User: The target is the Activator of Hsp90 ATPase homologue 1/2-like C-terminal domain-containing protein from Mucilaginibacter.

Target sequence: MEDNRWKQFKLCGDYNVDLRSLYMAWATPAGLEKWFLRKADFYTLPMRHRDGDEQIGKDDTYTWYWHGYDNNVTEKGVVLEANGKDLIKFTFTGKSVVTVAFSTRNGLTIIDLTQEDIPEETDPEKNLLVQCQIGWTFYLTNLKSVMEGGKDLRNKRVELMTCFK

Starting minibinder: SREEVREKVLEELAEKYGYDVEELEKNPYIKLVIKYAQQLTVDSEKDLKMFEKFLFTLIEGVIKLLQ

Structure prediction before any mutation:
């Protein structure tokens, strides 16, 4: 079935950390700031800002800020699912949807990241599928580095931020 | 070096999926992926291995779109 190939992608990563720790790296503002975002603001209920160590929840809204960009450059969206255990789902780059599923295999924690409903684009320089795949591949690599005792690769590299409009 | 890694990854994936390396190098999506991957900072042998995995993942993703 080829009619969805240019509208979605899946990435898989393996992590030598326990599932709970990896889930919390995604499920708290402070966790996300360690490997992904400069600042991860989440709001539950109208206008209540979540604390950094608080778990995100379904229907939270978010505003995310990136290293190397001022506060005018943001990503905004909604948490569609966060079950406290092994699944997080959120809107990203407009109406597209990212799903992060956590499982274990052979003593490792596995992340399956899917982004779907990506708008089609024929100009390679503007193609969000390719841009988002580049960005998520980088950040999943950085997550592995940070969680397994390596360095943070983000080094405030502005050139990688075009994938996260 | 990053250039040696790039050549190695292209050769491996070209063989795996039945392409000529030159065929992949001319593809505009492959060019874009290589362009962005080269922006990754590589200061050590550890970084070079991370770069290799990064590049392999991106190029393989594009190849699957082309098939």
């Amino acid at each position: 079935m080829e009619d969805n190939r240019w509208k979605q992608f899946k990435l898989c990563g393996d992590y030598n950390v326990d599932l709970r720790s990896l889930y919390m790296a995604w499920a708290t503002p402070a966790g996300l700031e360690k490997w992904f975002l400069r600042k991860a603001d989440f709001y539950t209920l109208p206008m209540r800002h979540r604390d950094g160590d608080e778990q995100i929840g379904k229907d939270d809204t978010y505003t995310w800020y990136w290293h190397g960009y001022d506060n005018n450059v943001t990503e905004k969206g909604v948490v569609l699912e966060a079950n406290g255990k092994d699944l997080i789902k959120f809107t990203f780059t407009g109406k597209s949807v990212v799903t992060v599923a956590f499982s274990t295999r052979n003593g490792l924690t596995i992340i399956d990241l899917t982004q779907e409903d990506i708008p089609e684009e024929t100009d390679p320089e503007k193609n969000l599928l390719v841009q988002c795949q580049i960005g998520w591949t980088f950040y999943l690599t950085n997550l592995k580095s940070v969680m397994e005792g390596g360095k943070d690769l983000r080094n405030k590299r502005v050139e990688l931020m075009t994938c996260f409009k | 070096s990053r250039e040696e890694v790039r050549e190695k990854v292209l050769e491996e994936l070209a063989e795996k999926y039945g392409y000529d390396v030159e065929e992949l190098e001319k593809n505009p999506y492959i060019k874009l992926v290589i362009k962005y991957a080269q922006q990754l900072t590589v200061d050590s042998e550890k970084d070079l291995k991370m770069f290799e995995k990064f590049l392999f993942t991106l190029i393989e993703g594009v190849i699957k779109l082309l098939q």

Model: Every structure and outcome here is a model's prediction, and none is an experimental measurement.

User: The binder's Met50, in helix 4, rests against target Leu153. What verdict would you give M50F for binding the target?

Model: Neutral; predicted binding is about flat, so the start remains the running best. Phe50 lies against target Thr141 and Ser145 instead, and binder Tyr36 picks up target Phe164. The ring seems to trade one patch of packing for a comparable one.

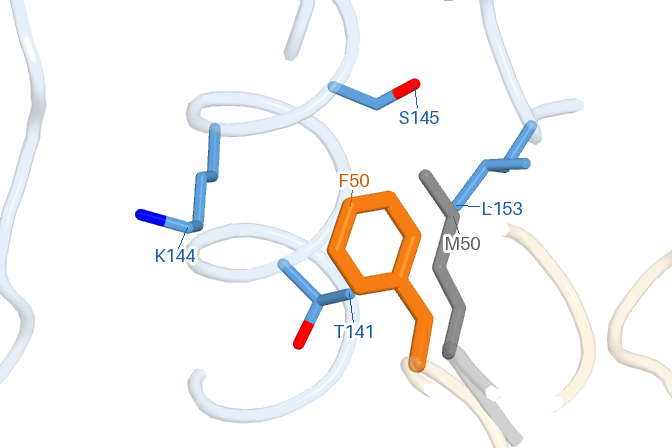
M50F, with the old side chain gray, the new one orange, and target Thr141, Lys144, Ser145 and Leu153 blue. Only one of the repeated predictions is pictured each time, with dashes for its possible hydrogen bonds; the text counts only contacts that most of the models share.

User: Binder Tyr36, in helix 3, contacts target Ile134, while the binder's loop residue Thr41 has no consistent partner. Is binding gained or reduced with Y36V+T41D?

Model: Reduced, in the prediction, and the mutant cannot be placed reliably on the target. Valine may be too short to reach Ile134, or the new negative charge may be unwelcome; the two effects cannot be separated.

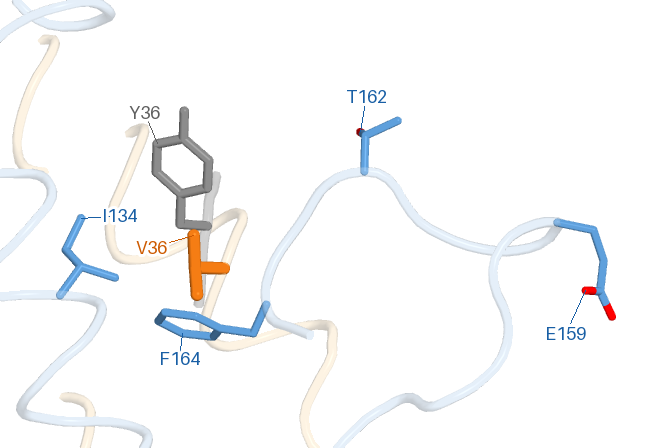
Y36V beside target Ile134, Glu159, Thr162 and Phe164.

User: Binder Asp43, in a loop, grazes target Lys151, and the binder's terminal Gln67 makes a backbone hydrogen bond to target Arg5. How should D43W+Q67E rank against the running best?

Model: About level in predicted binding, so neither change is kept. Trp43 settles against target Leu153 without evident benefit. Glu67 retains the bond to Arg5, as one might expect of a backbone interaction.

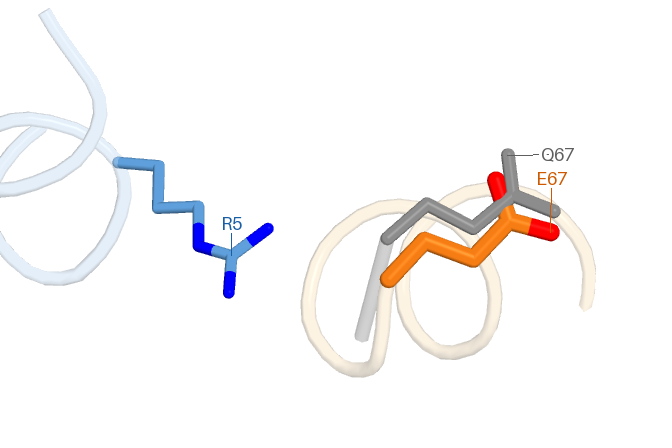
Q67E beside target Arg5.

User: Binder Leu65, in helix 4, nestles among target Arg5, Trp6 and Leu129, and its backbone hydrogen-bonds to Arg5. What is your verdict on L65F?

Model: Unfavourable; predicted binding goes down, and no dependable bound arrangement emerges. Phenylalanine is also hydrophobic, so the likely trouble is shape: a large, rigid ring may not fit where leucine does.

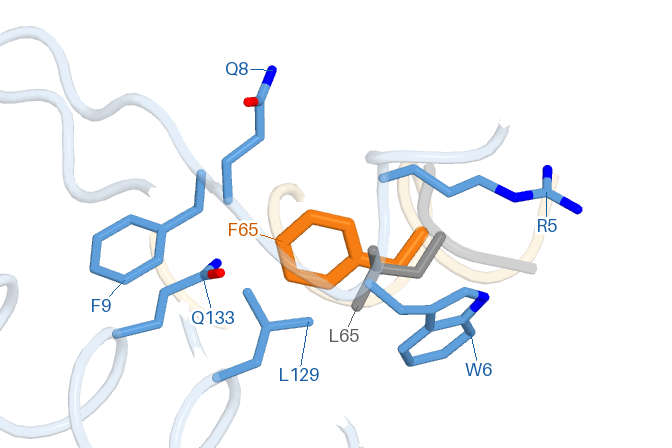
L65F among target Arg5, Trp6, Leu129 and Gln133.

User: Binder Phe54, in helix 4, lies against target Thr137 and Phe138. Is binding gained or reduced with F54Y+L65W, which also replaces that leucine beside target Trp6?

Model: Predicted binding is reduced, and the binder's placement is uncertain. Tryptophan plausibly crowds the site that disfavours phenylalanine. Burying tyrosine's hydroxyl could also carry a cost, but this mutant does not isolate it.

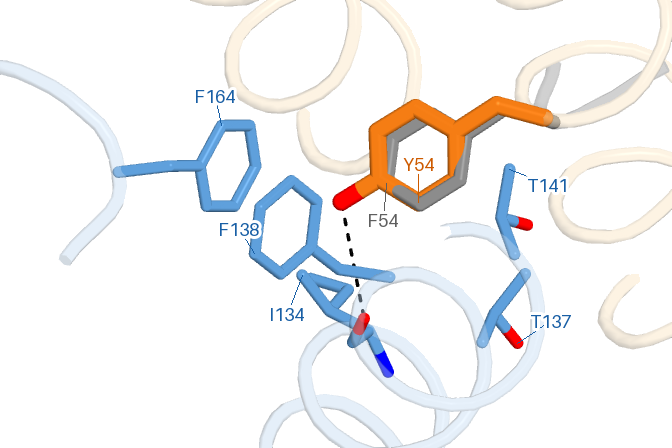
F54Y near target Ile134, Thr137, Phe138 and Thr141.

User: F54V+L66W changes the same binder phenylalanine, along with binder Leu66, which only brushes target Arg5 from helix 4. Where does it rank?

Model: Below the running best in computed binding, with no trustworthy pose to inspect. Valine probably covers less of target Thr137 and Phe138 and suits a helix less well, though the bulky tryptophan could contribute.

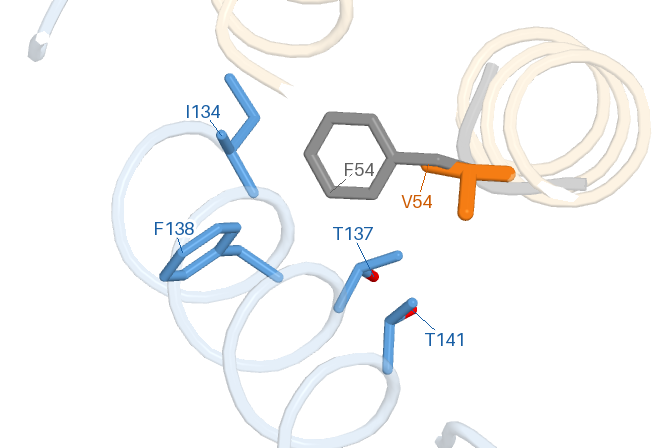
F54V near target Ile134, Thr137, Phe138 and Thr141.

User: The binder's loop residue Leu40 leans on target Phe138. What verdict would you give L40K?

Model: Unfavourable; modelled binding falls, and the binder has no well-defined position. A charged side chain is probably a poor substitute for leucine against this hydrophobic patch.

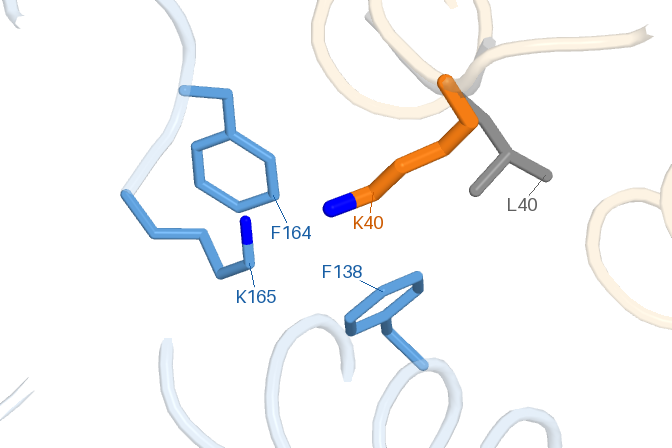
L40K beside target Phe138, Phe164 and Lys165.

User: Is binding gained or reduced with Y36K, replacing the binder tyrosine that sits on target Ile134?

Model: Gained, according to the prediction, and this mutant becomes the running best. Lys36 still meets Ile134, and binder Gln39 now reaches target Thr162 and Phe164. Lysine's long hydrocarbon stem may preserve the packing, while removing the ring may let the target's C-terminal tail approach helix 3.

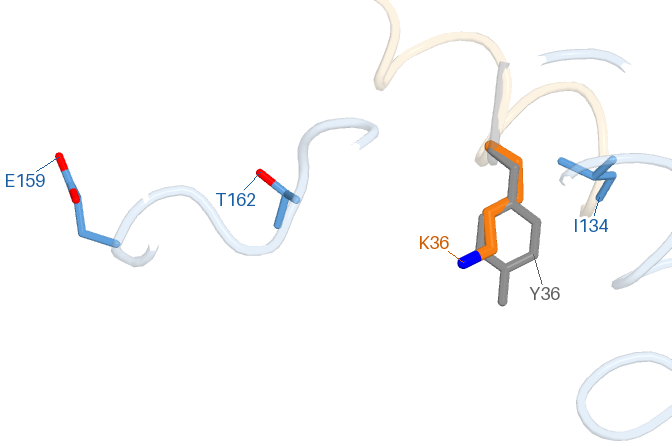
Y36K with target Ile134, Glu159 and Thr162.

User: Binder Gln39, in helix 3, now touches target Thr162, Cys163 and Phe164; binder Lys53, in helix 4, has no stable contact. How should Q39Y+K53E rank against the running best?

Model: Far above it in predicted binding, so both changes join Y36K. Tyr39 touches the same residues, perhaps more snugly with its broad ring. Glu53 has no steady partner either, but reversing the charge may suit the target's nearby lysines. Neither change can take sole credit.

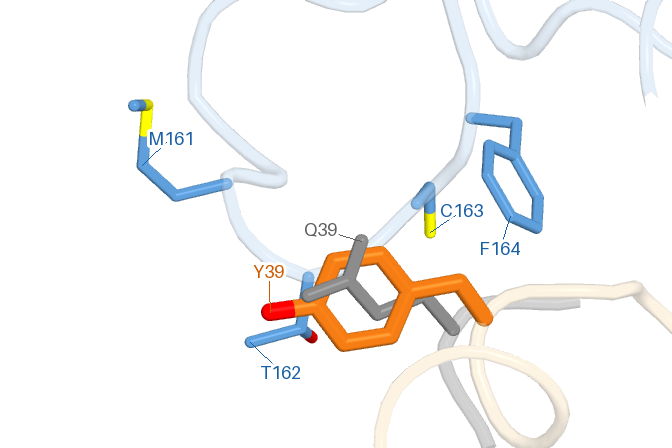
Q39Y against target Met161, Thr162, Cys163 and Phe164.

User: Binder Asp47, in helix 4, forms a salt bridge with target Lys151. What is the verdict on D47I?

Model: Strongly unfavourable; predicted binding drops sharply. Ile47 rests on target Leu153, and binder Tyr29 gains a hydrogen bond to the backbone of target Thr122. These apparently fall well short of replacing the lost charge pair.

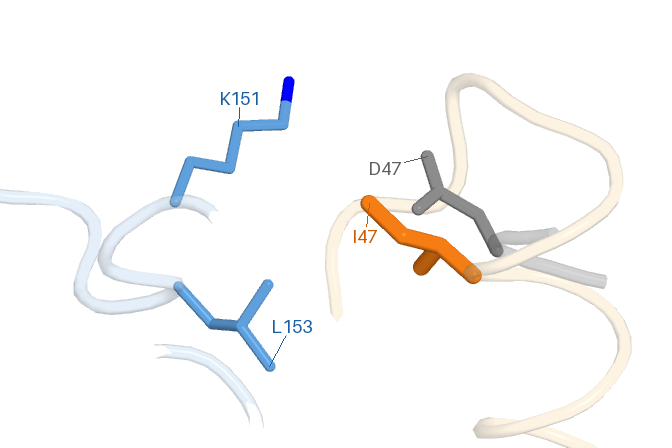
D47I beside target Lys151 and Leu153.

User: In the binder's helix 4, Gly61 skims target Gln133, while Leu65 fits against target Arg5, Trp6 and Leu129, with backbone hydrogen bonds to Arg5 and Trp6. Is binding gained or reduced with G61K+L65F?

Model: Greatly reduced in the model, which gives no reliable complex. L65F is unfavourable alone in an earlier background, and lysine may add crowding where glycine lets the helix lie close.

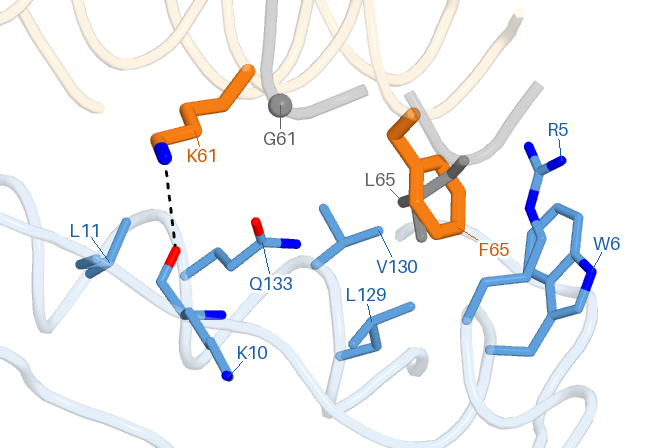
G61K and L65F among target Arg5, Trp6, Leu129, Val130 and Gln133.

User: Binder Tyr39 covers target Thr162, Cys163 and Phe164, and binder Glu53 still lacks a regular partner. Where does Y39G+E53L rank?

Model: Far below the running best in expected binding, with its placement unresolved. Glycine removes the ring and may loosen helix 3, while leucine removes a possibly useful negative charge. Either or both could be responsible.

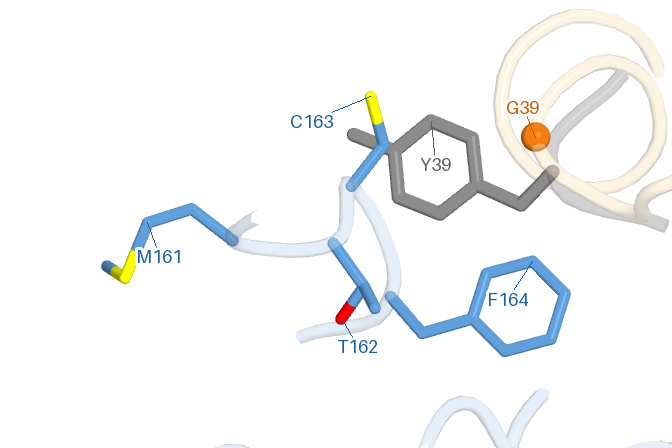
Y39G with target Met161, Thr162, Cys163 and Phe164.

User: What verdict would you give L40K+L65F, replacing the binder leucines that meet target Phe138 and the patch around target Trp6?

Model: Very unfavourable; computed binding falls steeply, and no convincing pose is found. Each change is unfavourable alone in the starting design, and the changes kept since do not appear to offset the pair.

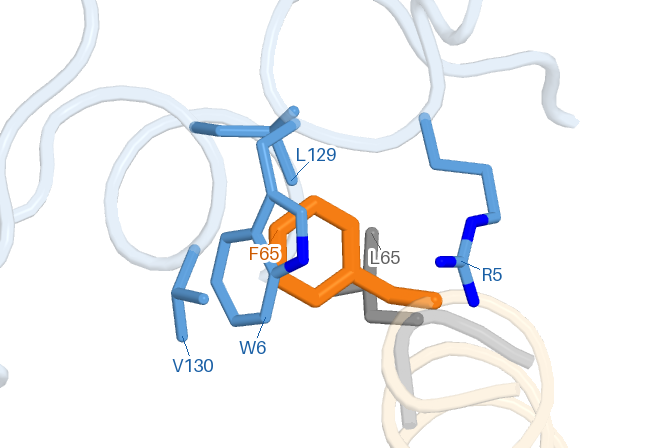
L65F near target Arg5, Trp6, Leu129 and Val130, with the mutant laid onto the earlier design's pose.

User: Binder Tyr29, in helix 3, sits among target Trp6, Pro124, Asn127 and Val130, and binder Tyr39 lies along the target's tail. Is binding gained or reduced with Y29F+Y39R?

Model: Predicted binding is much reduced. Phe29 keeps the same neighbours, but Arg39 only grazes target Tyr69 and Lys165, and binder Phe54 loses target Phe164. New contacts from binder Leu32, Leu58 and Lys64 to target Ile134, Gln133 and Arg5, respectively, do not compensate. Lost packing at position 39 is the likelier cause, though Tyr29's hydroxyl might matter too.

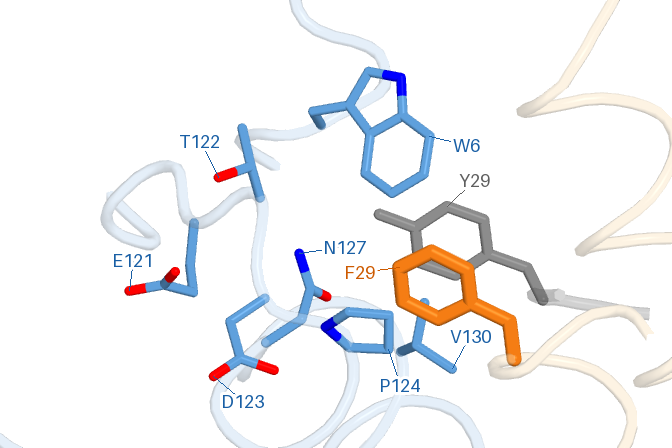
Y29F among target Trp6, Pro124, Asn127 and Val130.

User: Binder Lys35, in helix 3, makes no lasting contact, and binder Leu58, in helix 4, presses on target Ile134 and Thr137. How should K35R+L58A rank?

Model: Above the running best in predicted binding, and both changes are carried forward. Arg35 forms a salt bridge with target Glu125, Ala58 scarcely reaches Thr137, and the binder shifts. Its Lys36 and Tyr39 now meet target Phe138, and Tyr39 makes a backbone-to-backbone hydrogen bond with target Asn155. In exchange, Tyr39 leaves target Thr162 and Cys163, and binder Phe54 leaves target Phe164. The new charge pair, a reseating allowed by the smaller alanine, or both may explain the gain.

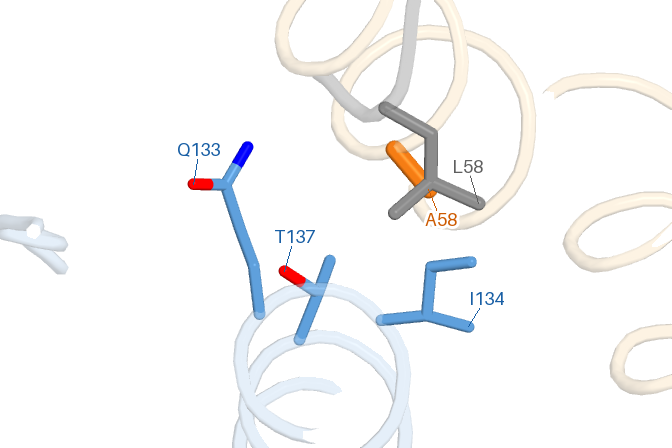
L58A beside target Gln133, Ile134 and Thr137.

User: Binder Pro28, in helix 3, touches target Pro124, and binder Glu53 now has a salt bridge with target Lys144. What is your verdict on P28V+E53R?

Model: Neutral; modelled binding hardly moves, and the running best stands. Val28 still touches Pro124. Arg53 pairs with target Asp14 but lies against the like-charged Lys144, so attraction and repulsion may cancel. Binder Lys36 also gains contacts with target Phe164 and Lys165, and binder Tyr39 hydrogen-bonds to the backbone of target Leu160, without clear net benefit.

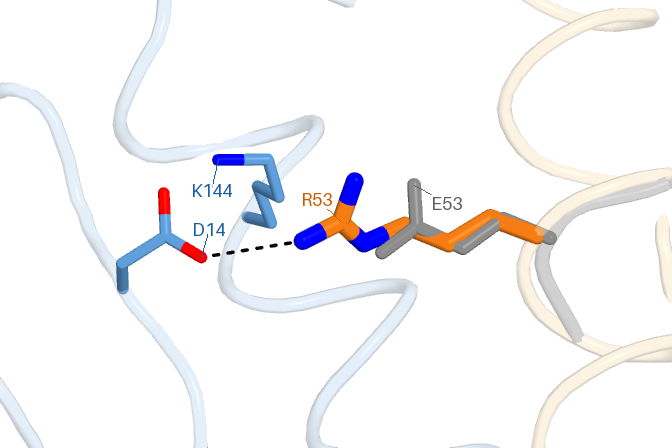
E53R with target Asp14 and Lys144.

User: Binder Asp47 lies against target Lys151 and Leu153, pairing with the lysine, while binder Glu53 pairs with target Lys144. Is binding gained or reduced with D47N+E53I?

Model: Sharply reduced, by prediction. Both salt bridges vanish: Asn47 keeps only Leu153, and Ile53 has no steady contact. Binder Thr41 also lets go of Lys151 and Leu153, and binder Tyr39 of target Phe138. Asparagine is close to aspartate in size, so this mutant and D47I together suggest that charge matters at position 47, although E53I may share the blame.

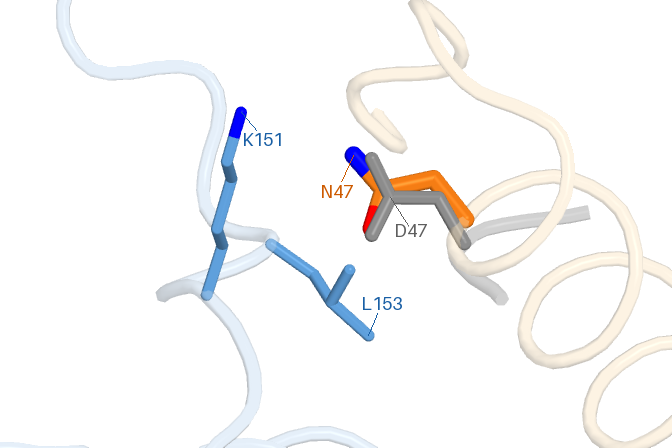
D47N beside target Lys151 and Leu153.

User: Binder Leu40 now contacts target Phe138 and Leu153. How should L40F rank against the running best?

Model: Roughly level in predicted binding, so it is not kept. Phe40 retains those partners and adds target Thr141. Binder Leu32 and Lys36 reach target Phe164, and binder Arg35 reaches target Cys163, but binder Thr41 loses target Lys151 and Leu153. A larger hydrophobic side chain seems tolerated, with gains and losses balancing.

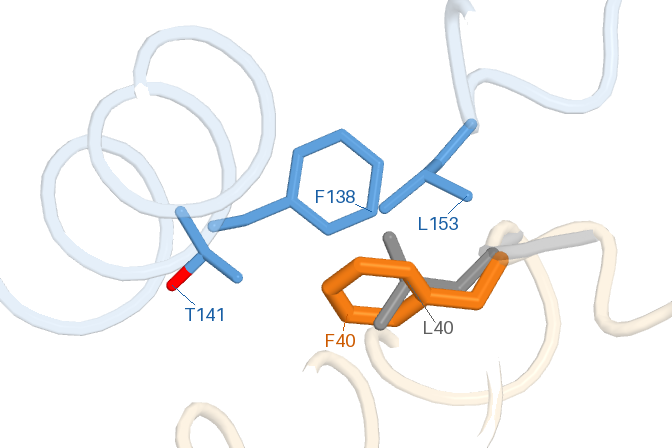
L40F among target Phe138, Thr141 and Leu153.

User: Which design is best overall?

Model: The one carrying K35R+Y36K+Q39Y+K53E+L58A, which has a confidently modelled interface and is predicted to bind far better than the start.

Its sequence: SREEVREKVLEELAEKYGYDVEELEKNPYIKLVIRKAQYLTVDSEKDLKMFEEFLFTAIEGVIKLLQ

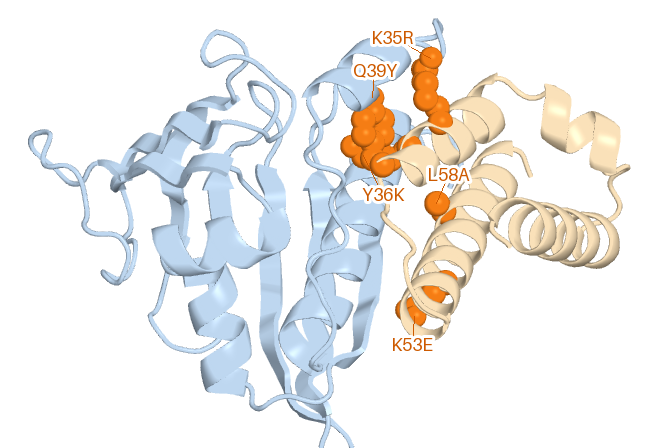
The whole final complex, with the target pale blue, the binder pale orange and the side chains that differ from the start as orange spheres.

User: What does this target want from a binder?

Model: The predictions favour well-fitted hydrophobic packing flanked by complementary charges. The clearest preferences in the binder come from single changes: leucine at 65 against target Arg5, Trp6 and Leu129; leucine or phenylalanine at 40 against target Phe138 and Leu153; aspartate at 47 opposite target Lys151; and lysine over tyrosine at 36, beside target Ile134.

Paired changes give less certain support for tyrosine at binder position 39, near target Phe138 and Asn155; phenylalanine at 54, over target Thr137 and Phe138; and arginine at 35, facing target Glu125, together with alanine at 58. Position 53 appears to accept glutamate or arginine, each finding a charged partner. The binder's Tyr29 ring near target Trp6 and its Thr41 hydrogen bonds to target Lys151 and Leu153 also support the modelled interface, while binder positions 28, 43, 50 and 67 tolerate the substitutions tried.

The predictions argue against an aromatic ring at binder position 65, lysine at 40 and loss of the negative charge at 47. More tentatively, they disfavour removing the rings at 39 and 54, placing a hydrophobic residue at 53, or putting a long side chain in place of Gly61.